Researcher: The target is a four helix bundle protein from Bacteria candidate phyla: MLIKDFTDILAWQKAQSLAVSVITMLGKNDDITLKYEIIKAALSVPSAIAAGFERRSQGEFKEFLYLAKAKASEVRTLLLVAKDIQEIDQSTCDDLMSQVEDVSKLTYGFIKTFIDKDKKKKTTEAVA

The starting nanobody, numbered sequentially along its chain, is: QVQLQESGGGLVQPGGSLRLSCTASESNVPIEPMGWYRQISGKERELVARIFMYIVSTDYSDSVKGRFTITRDNTKNTVYLQMNSLKRGDTAVYYCNADYTEDDDKYEIWGQGTQVTVSS

Co-folded model of the target and the binder:
């Protein structure tokens, strides 16, 4: 399957939306100690996906997708710290955490669709 | 093992509409793409429409573009084919088709087929 642009990748679209949500929900709040760390980590997720798409091989692309997943975990960690020190409310944290989980799941699911091109697809019939 | 459950076929007059659905039984493995092929009597199966989950993309055969629309409900692991402006030439058995990945192997699975008949 041929991907024409990294903007067609659902994980990228959700990572972009996560970054926008982080900036929108947290960016004007000067009482958040970790605000810029959270924003930087959130921006790194779609950036890693886009960078991986531009690499020369499927193996390099997969490594950048795992990096994006790692950066999503960094966002999760920073959000949990911000919640535990009571700088963001539960509703905001739950919303952003849900988006992080979606990005992580979609990134991993996309990785798992990458098949060694020497392998043949196996066909199974429907079970009545 | 992934199983596909199809529904929605039937008899309709030319110009009419039908909606097919196909649900995959397993939600713990990547399933991409999903869609429909059809087999017109005496011919080989041909792609009708398919939708990707991890890539925002849809494919349609030229013969159904503008008339058929495929959508996906990820919460139900279900794809829908809205068939509008049906023609007698759309009469066929429609088979749901999906790819899934399990234990680093890729599998293809077919549904049992659903008859769509366009006749006056």
């Amino acid at each position: 399957m041929l991907i024409k642009d990294f903007t067609d990748i659902l994980a990228w679209q959700k990572a972009q939306s996560l970054a926008v949500s982080v900036i929108t929900m947290l960016g004007k709040n000067d009482d958040i100690t970790l605000k810029y760390e959270i924003i930087k980590a959130a921006l790194s997720v779609p950036s890693a996906i886009a960078a991986g798409f531009e690499r020369r091989s499927q193996g390099e692309f997969k490594e950048f997708l795992y990096l994006a997943k790692a950066k999503a975990s960094e966002v999760r960690t920073l959000l949990l710290v911000a919640k535990d020190i009571q700088e963001i409310d539960q509703s905001t944290c739950d919303d952003l955490m849900s988006q992080v989980e979606d990005v992580s799941k979609l990134t991993y699911g996309f990785i798992k669709t990458f098949i060694d091109k020497d392998k043949k697809k196996k066909t199974t019939e429907a079970v009545a | 093992q992934v199983q596909l459950q199809e529904s929605g076929g039937g008899l309709v007059q030319p110009g009419g509409s039908l909606r097919l659905s196909c649900t995959a039984s397993e939600s713990n493995v990547p399933i991409e793409p999903m869609g429909w092929y059809r087999q017109i009597s005496g011919k080989e199966r041909e792609l009708v429409a398919r939708i990707f989950m991890y890539i925002v993309s849809t494919d349609y055969s030229d013969s159904v573009k503008g008339r058929f629309t495929i959508t996906r409900d990820n919460t139900k692991n279900t794809v829908y084919l809205q068939m509008n402006s049906l023609k007698r030439g759309d009469t066929a058995v429609y088979y749901c088709n999906a790819d899934y990945t399990e234990d680093d192997d890729k599998y293809e699975i077919w549904g049992q087929g659903t008859q769509v008949t366009v006749s006056s």

Modeller: Every structure and binding effect here is predicted by computation, not measured in a laboratory.

Researcher: What does F52Y/Y54P do in the binder's CDR2?

Modeller: Computed binding goes down sharply, and no reliable pose emerges. In the parent sequence, F52 makes no steady contact, but Y54 lies against the target's L106, G109, F110 and T113 and forms a backbone hydrogen bond with L10. Proline lacks both the aromatic ring and a backbone NH, making it the likelier culprit.

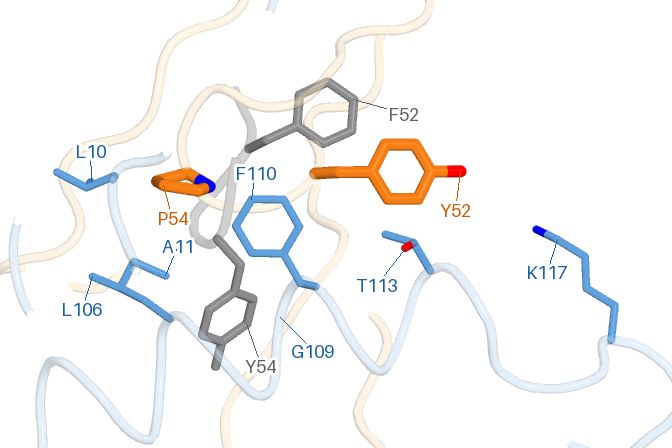
F52Y/Y54P near target L10, L106, F110 and T113, with old side chains gray, new ones orange and target residues blue. These views use one predicted model apiece and draw its polar contacts as dashes; a bond that most other predictions lack is treated as absent in the text.

Researcher: What about S57K/D104N/K106E?

Modeller: Predicted affinity is much lower, and the binder's placement is uncertain. In CDR3, D104 forms a salt bridge with target K112, which neutral asparagine cannot keep, while K106 rests on target I115 and K121. S57 has no steady partner. All three swaps alter charge, and their effects cannot be separated.

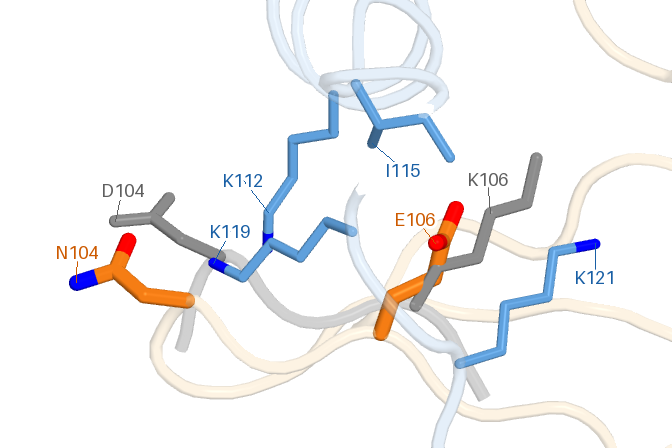
D104N/K106E beside target K112, I115, K119 and K121.

Researcher: And I55T/K106Y/E108D?

Modeller: This variant is far inferior by the score, with no dependable docking. Binder I55 normally nestles against target I3, D8 and F110, where threonine offers less nonpolar surface. Binder E108 pairs with K121 and hydrogen bonds to T123, partners that a shorter aspartate may struggle to reach.

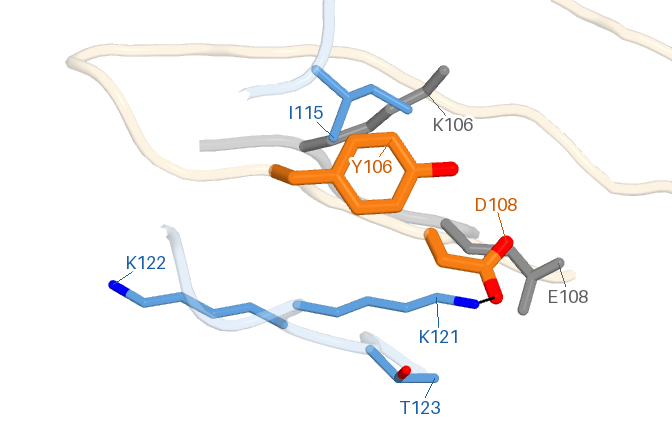
K106Y/E108D with target I115, K121, K122 and T123.

Researcher: How does Y54A/D104W fare?

Modeller: It is expected to reduce affinity greatly, and the complex is not modelled with confidence. Alanine removes the ring covering the target helix around F110, and tryptophan removes the charge facing K112. Either loss could matter.

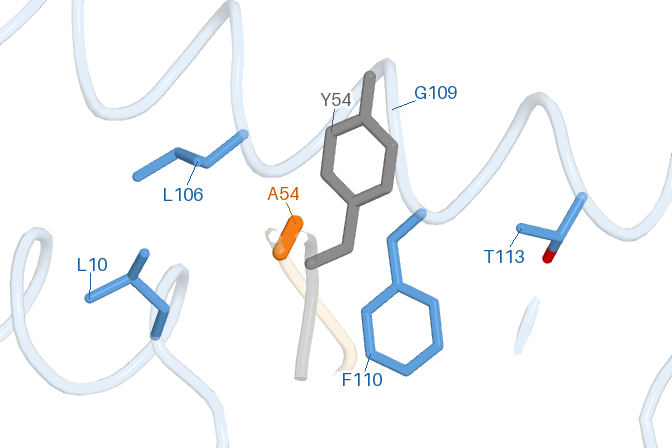
Y54A facing target L10, L106, G109, F110 and T113.

Researcher: What happens with I55K/V56H/K106F?

Modeller: Computed binding falls steeply, without a trustworthy pose. Lysine puts a charge where I55 meets a largely nonpolar patch. Histidine enlarges V56, which touches target L10 and bonds to D8 through the backbone. Phenylalanine replaces the flexible K106 beside target I115. No single swap can be blamed.

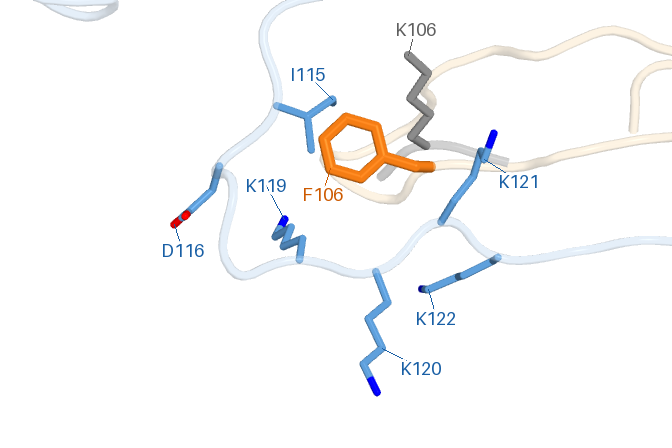
K106F laid onto the parent's pose, near target I115, K121 and K122.

Researcher: What about V56H/T101S/Y107W?

Modeller: Predicted affinity is again far lower, and no clear binding mode appears. In the parent, binder T101 leans on target K112 and binder Y107 on K122; these swaps shrink the former and enlarge the latter. V56H recurs, so its ring may fit poorly beside target L10, though it never appears alone.

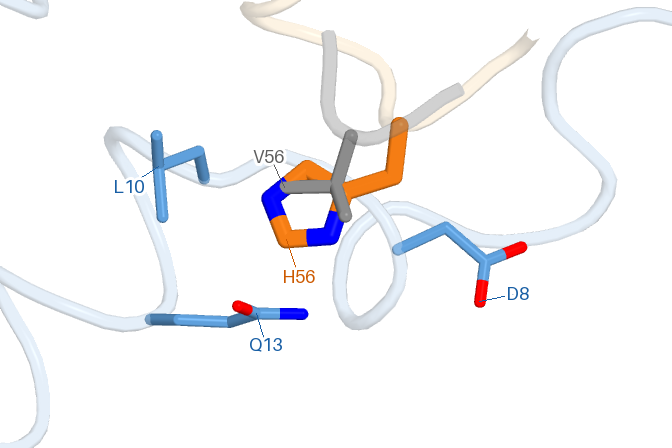
V56H next to target D8, L10 and Q13.

Researcher: And Y54L/D99M?

Modeller: The pair is predicted to diminish binding severely, leaving the pose unresolved. Leucine is hydrophobic but lacks tyrosine's broad, flat face. In CDR3, methionine cannot preserve the salt bridge from D99 to target K121.

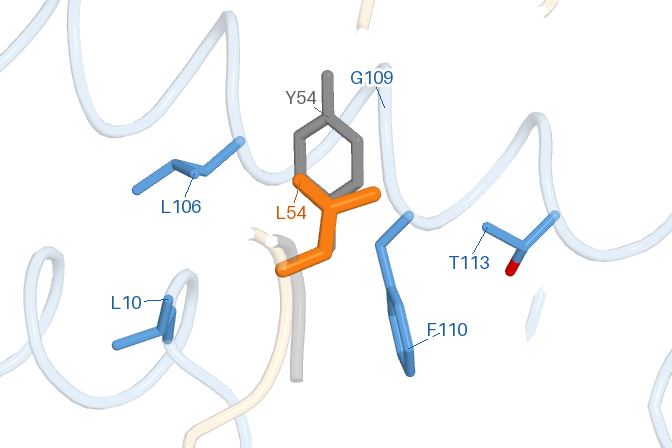
Y54L among target L10, L106, F110 and T113.

Researcher: How does Y54I/D104Y/K106Y compare?

Modeller: It is markedly inferior by the score and has no convincing pose. Isoleucine probably covers less of the target helix than Y54 does, while the new tyrosines remove the charge facing K112 and add bulk near I115. The starting nanobody remains the parent sequence.

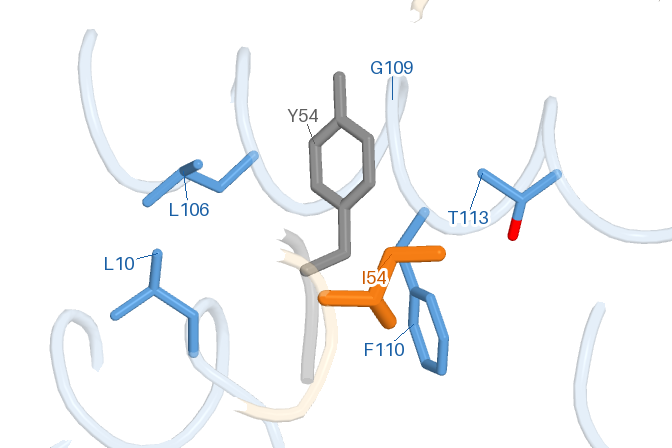
Y54I laid onto the parent's pose, near target L106, G109, F110 and T113.

Researcher: What does F52A/V56T/T101V do?

Modeller: Computed binding goes up, and this becomes the parent sequence. Threonine 56 resembles valine in size and keeps the backbone bond to target D8, but it also hydrogen bonds to Q13. Valine 101 shifts from K112 to T113 and I115, plausibly a better match for a nonpolar side chain. A52 now touches target M1, as does binder P33, and binder E32 meets T113. Framework W110 loses its backbone bond to A126. The gain belongs to the three swaps together.

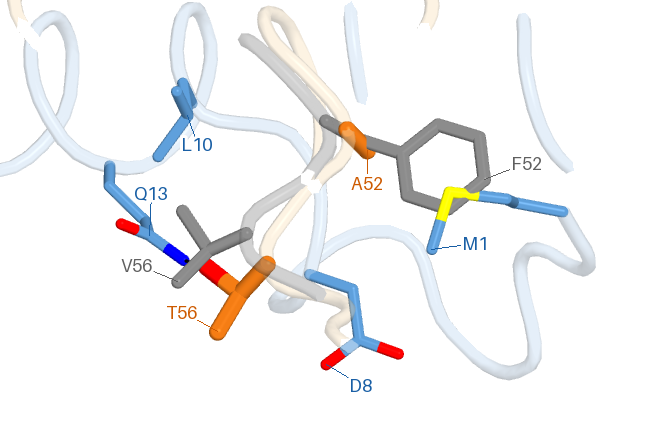
F52A/V56T with target M1, D8, L10 and Q13.

Researcher: On that parent, what about Y54L/T58L/I109T?

Modeller: Predicted affinity is much lower. Leucine 54 retains the backbone bond to target L10 and contact with F110, but loses L106, G109 and T113, which suggests why the ring matters. Binder I55 also loses M1, and V101 loses T113. Position 58 only grazes M1 either way. New hydrogen bonds, from binder T109 to T124 and E108 to T123, apparently fail to compensate.

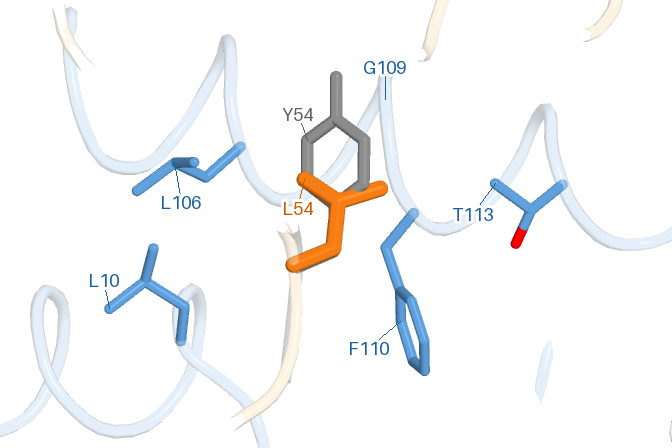
Y54L opposite target L10, L106, G109, F110 and T113.

Researcher: And Y100D/V101W/D103N in CDR3?

Modeller: These swaps are expected to reduce affinity substantially, with no credible pose. Y100 and D103 scarcely reach the target, whereas V101 sits against T113 and I115. Tryptophan may be too large there, though the other swaps could disturb the loop's shape.

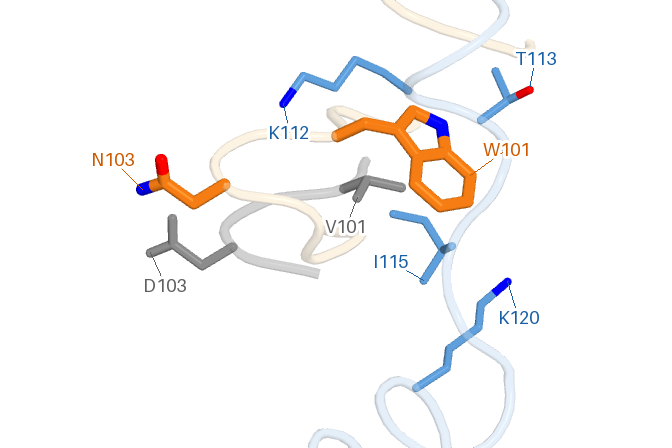
V101W/D103N near target K112, T113, I115 and K120.

Researcher: What comes of P30G/D104N?

Modeller: It is predicted to boost binding strongly, and both swaps carry forward. In this parent, D104 has just a backbone hydrogen bond to target K119. Asparagine lies against I115 and D116 and hydrogen bonds to the D116 backbone; being neutral may let it approach that acidic residue. In CDR1, glycine gives up most of proline's contact with K112 and T113, but its flexibility may help the loop settle. Binder S27 gains a backbone bond to K112 and framework N74 reaches L106, while P33 loses M1. D104N also appears in an earlier variant that fares poorly, so its effect may depend on its companions.

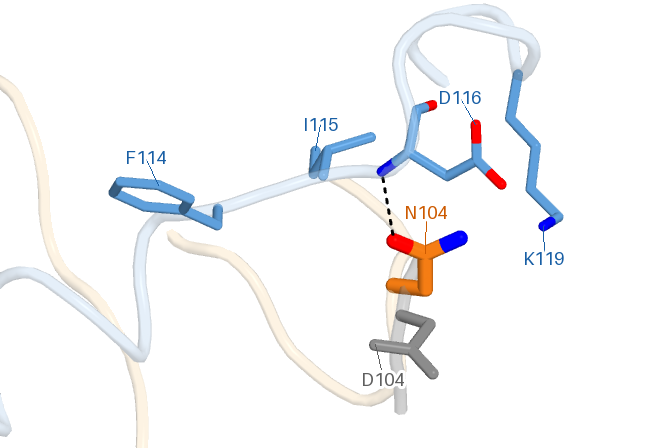
D104N beside target F114, I115, D116 and K119.

Researcher: What about E32K/P33I/K106E?

Modeller: Predicted affinity is higher, making this the new parent sequence. Binder K106 by now only brushes I115; glutamate rests against it and forms a salt bridge with K120, a natural fit for this lysine-rich target segment. Isoleucine 33 restores nonpolar contact with M1, and position 32 touches T113 with either charge. K106E also belongs to the poorly ranked S57K variant, so it guarantees nothing alone.

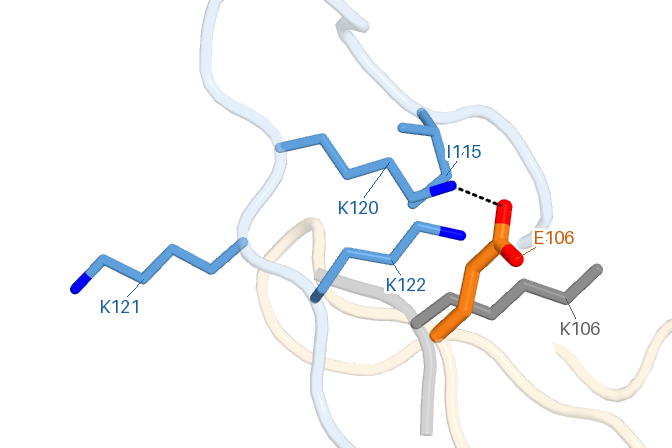
K106E with target I115, K120, K121 and K122.

Researcher: How does G30R/I55V/E108D fare?

Modeller: Computed binding goes down a long way. Valine 55 keeps target I3 and D8 but, one carbon smaller, no longer reaches F110. Arginine 30 presses on G109 and K112, and binder S27 loses its bond to K112, perhaps through crowding. Position 108 has little contact before or after.

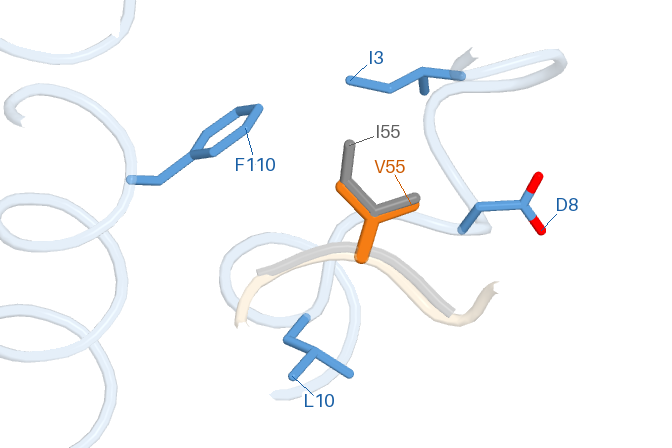
I55V near target I3, D8, L10 and F110.

Researcher: And I55N/E108F?

Modeller: By the score it is far inferior, and its pose is uncertain. Asparagine puts a polar amide where isoleucine meets target I3 and F110. E108 only skims A126, so the contacts say little about phenylalanine's effect.

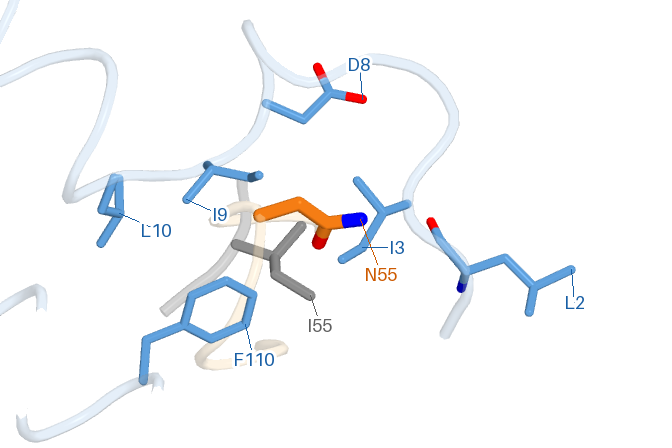
I55N laid onto the parent's pose, near target I3, D8 and F110.

Researcher: Which design is best overall?

Modeller: The one combining F52A/V56T/T101V, P30G/D104N and E32K/P33I/K106E. Its modelled interface is confident and its predicted affinity far above the start: QVQLQESGGGLVQPGGSLRLSCTASESNVGIKIMGWYRQISGKERELVARIAMYITSTDYSDSVKGRFTITRDNTKNTVYLQMNSLKRGDTAVYYCNADYVEDNDEYEIWGQGTQVTVSS

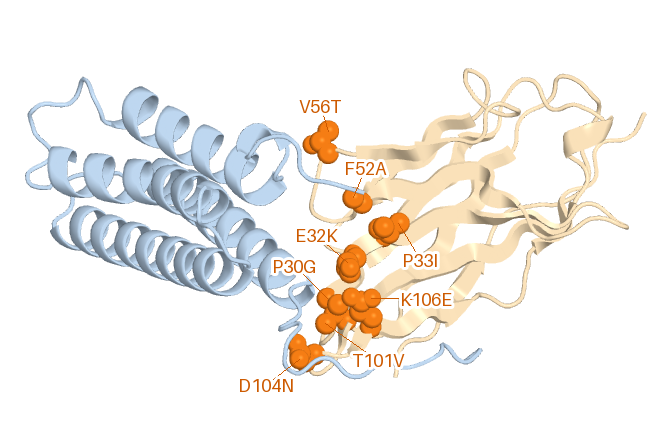
The final complex, with the target pale blue, the binder pale orange and changed side chains as orange spheres.

Researcher: What does this target want from a binder?

Modeller: The predictions favor a CDR2 anchor: aromatic Y54 across target L106, G109, F110 and T113, I55 reaching I3 and F110, and small, polar T56 bonding to D8 and Q13. In CDR3, they favor compact, nonpolar V101 against T113 and I115, neutral N104 beside D116, and acidic E106 facing K120. Flexible G30 and nonpolar I33, the latter against M1, complete the arrangement.

They disfavor losing the ring at 54, shortening or adding polarity at 55, and bulky residues at 30, 56 or 101. Since every variant combines swaps, these preferences are inferences, best supported at 54 and 55.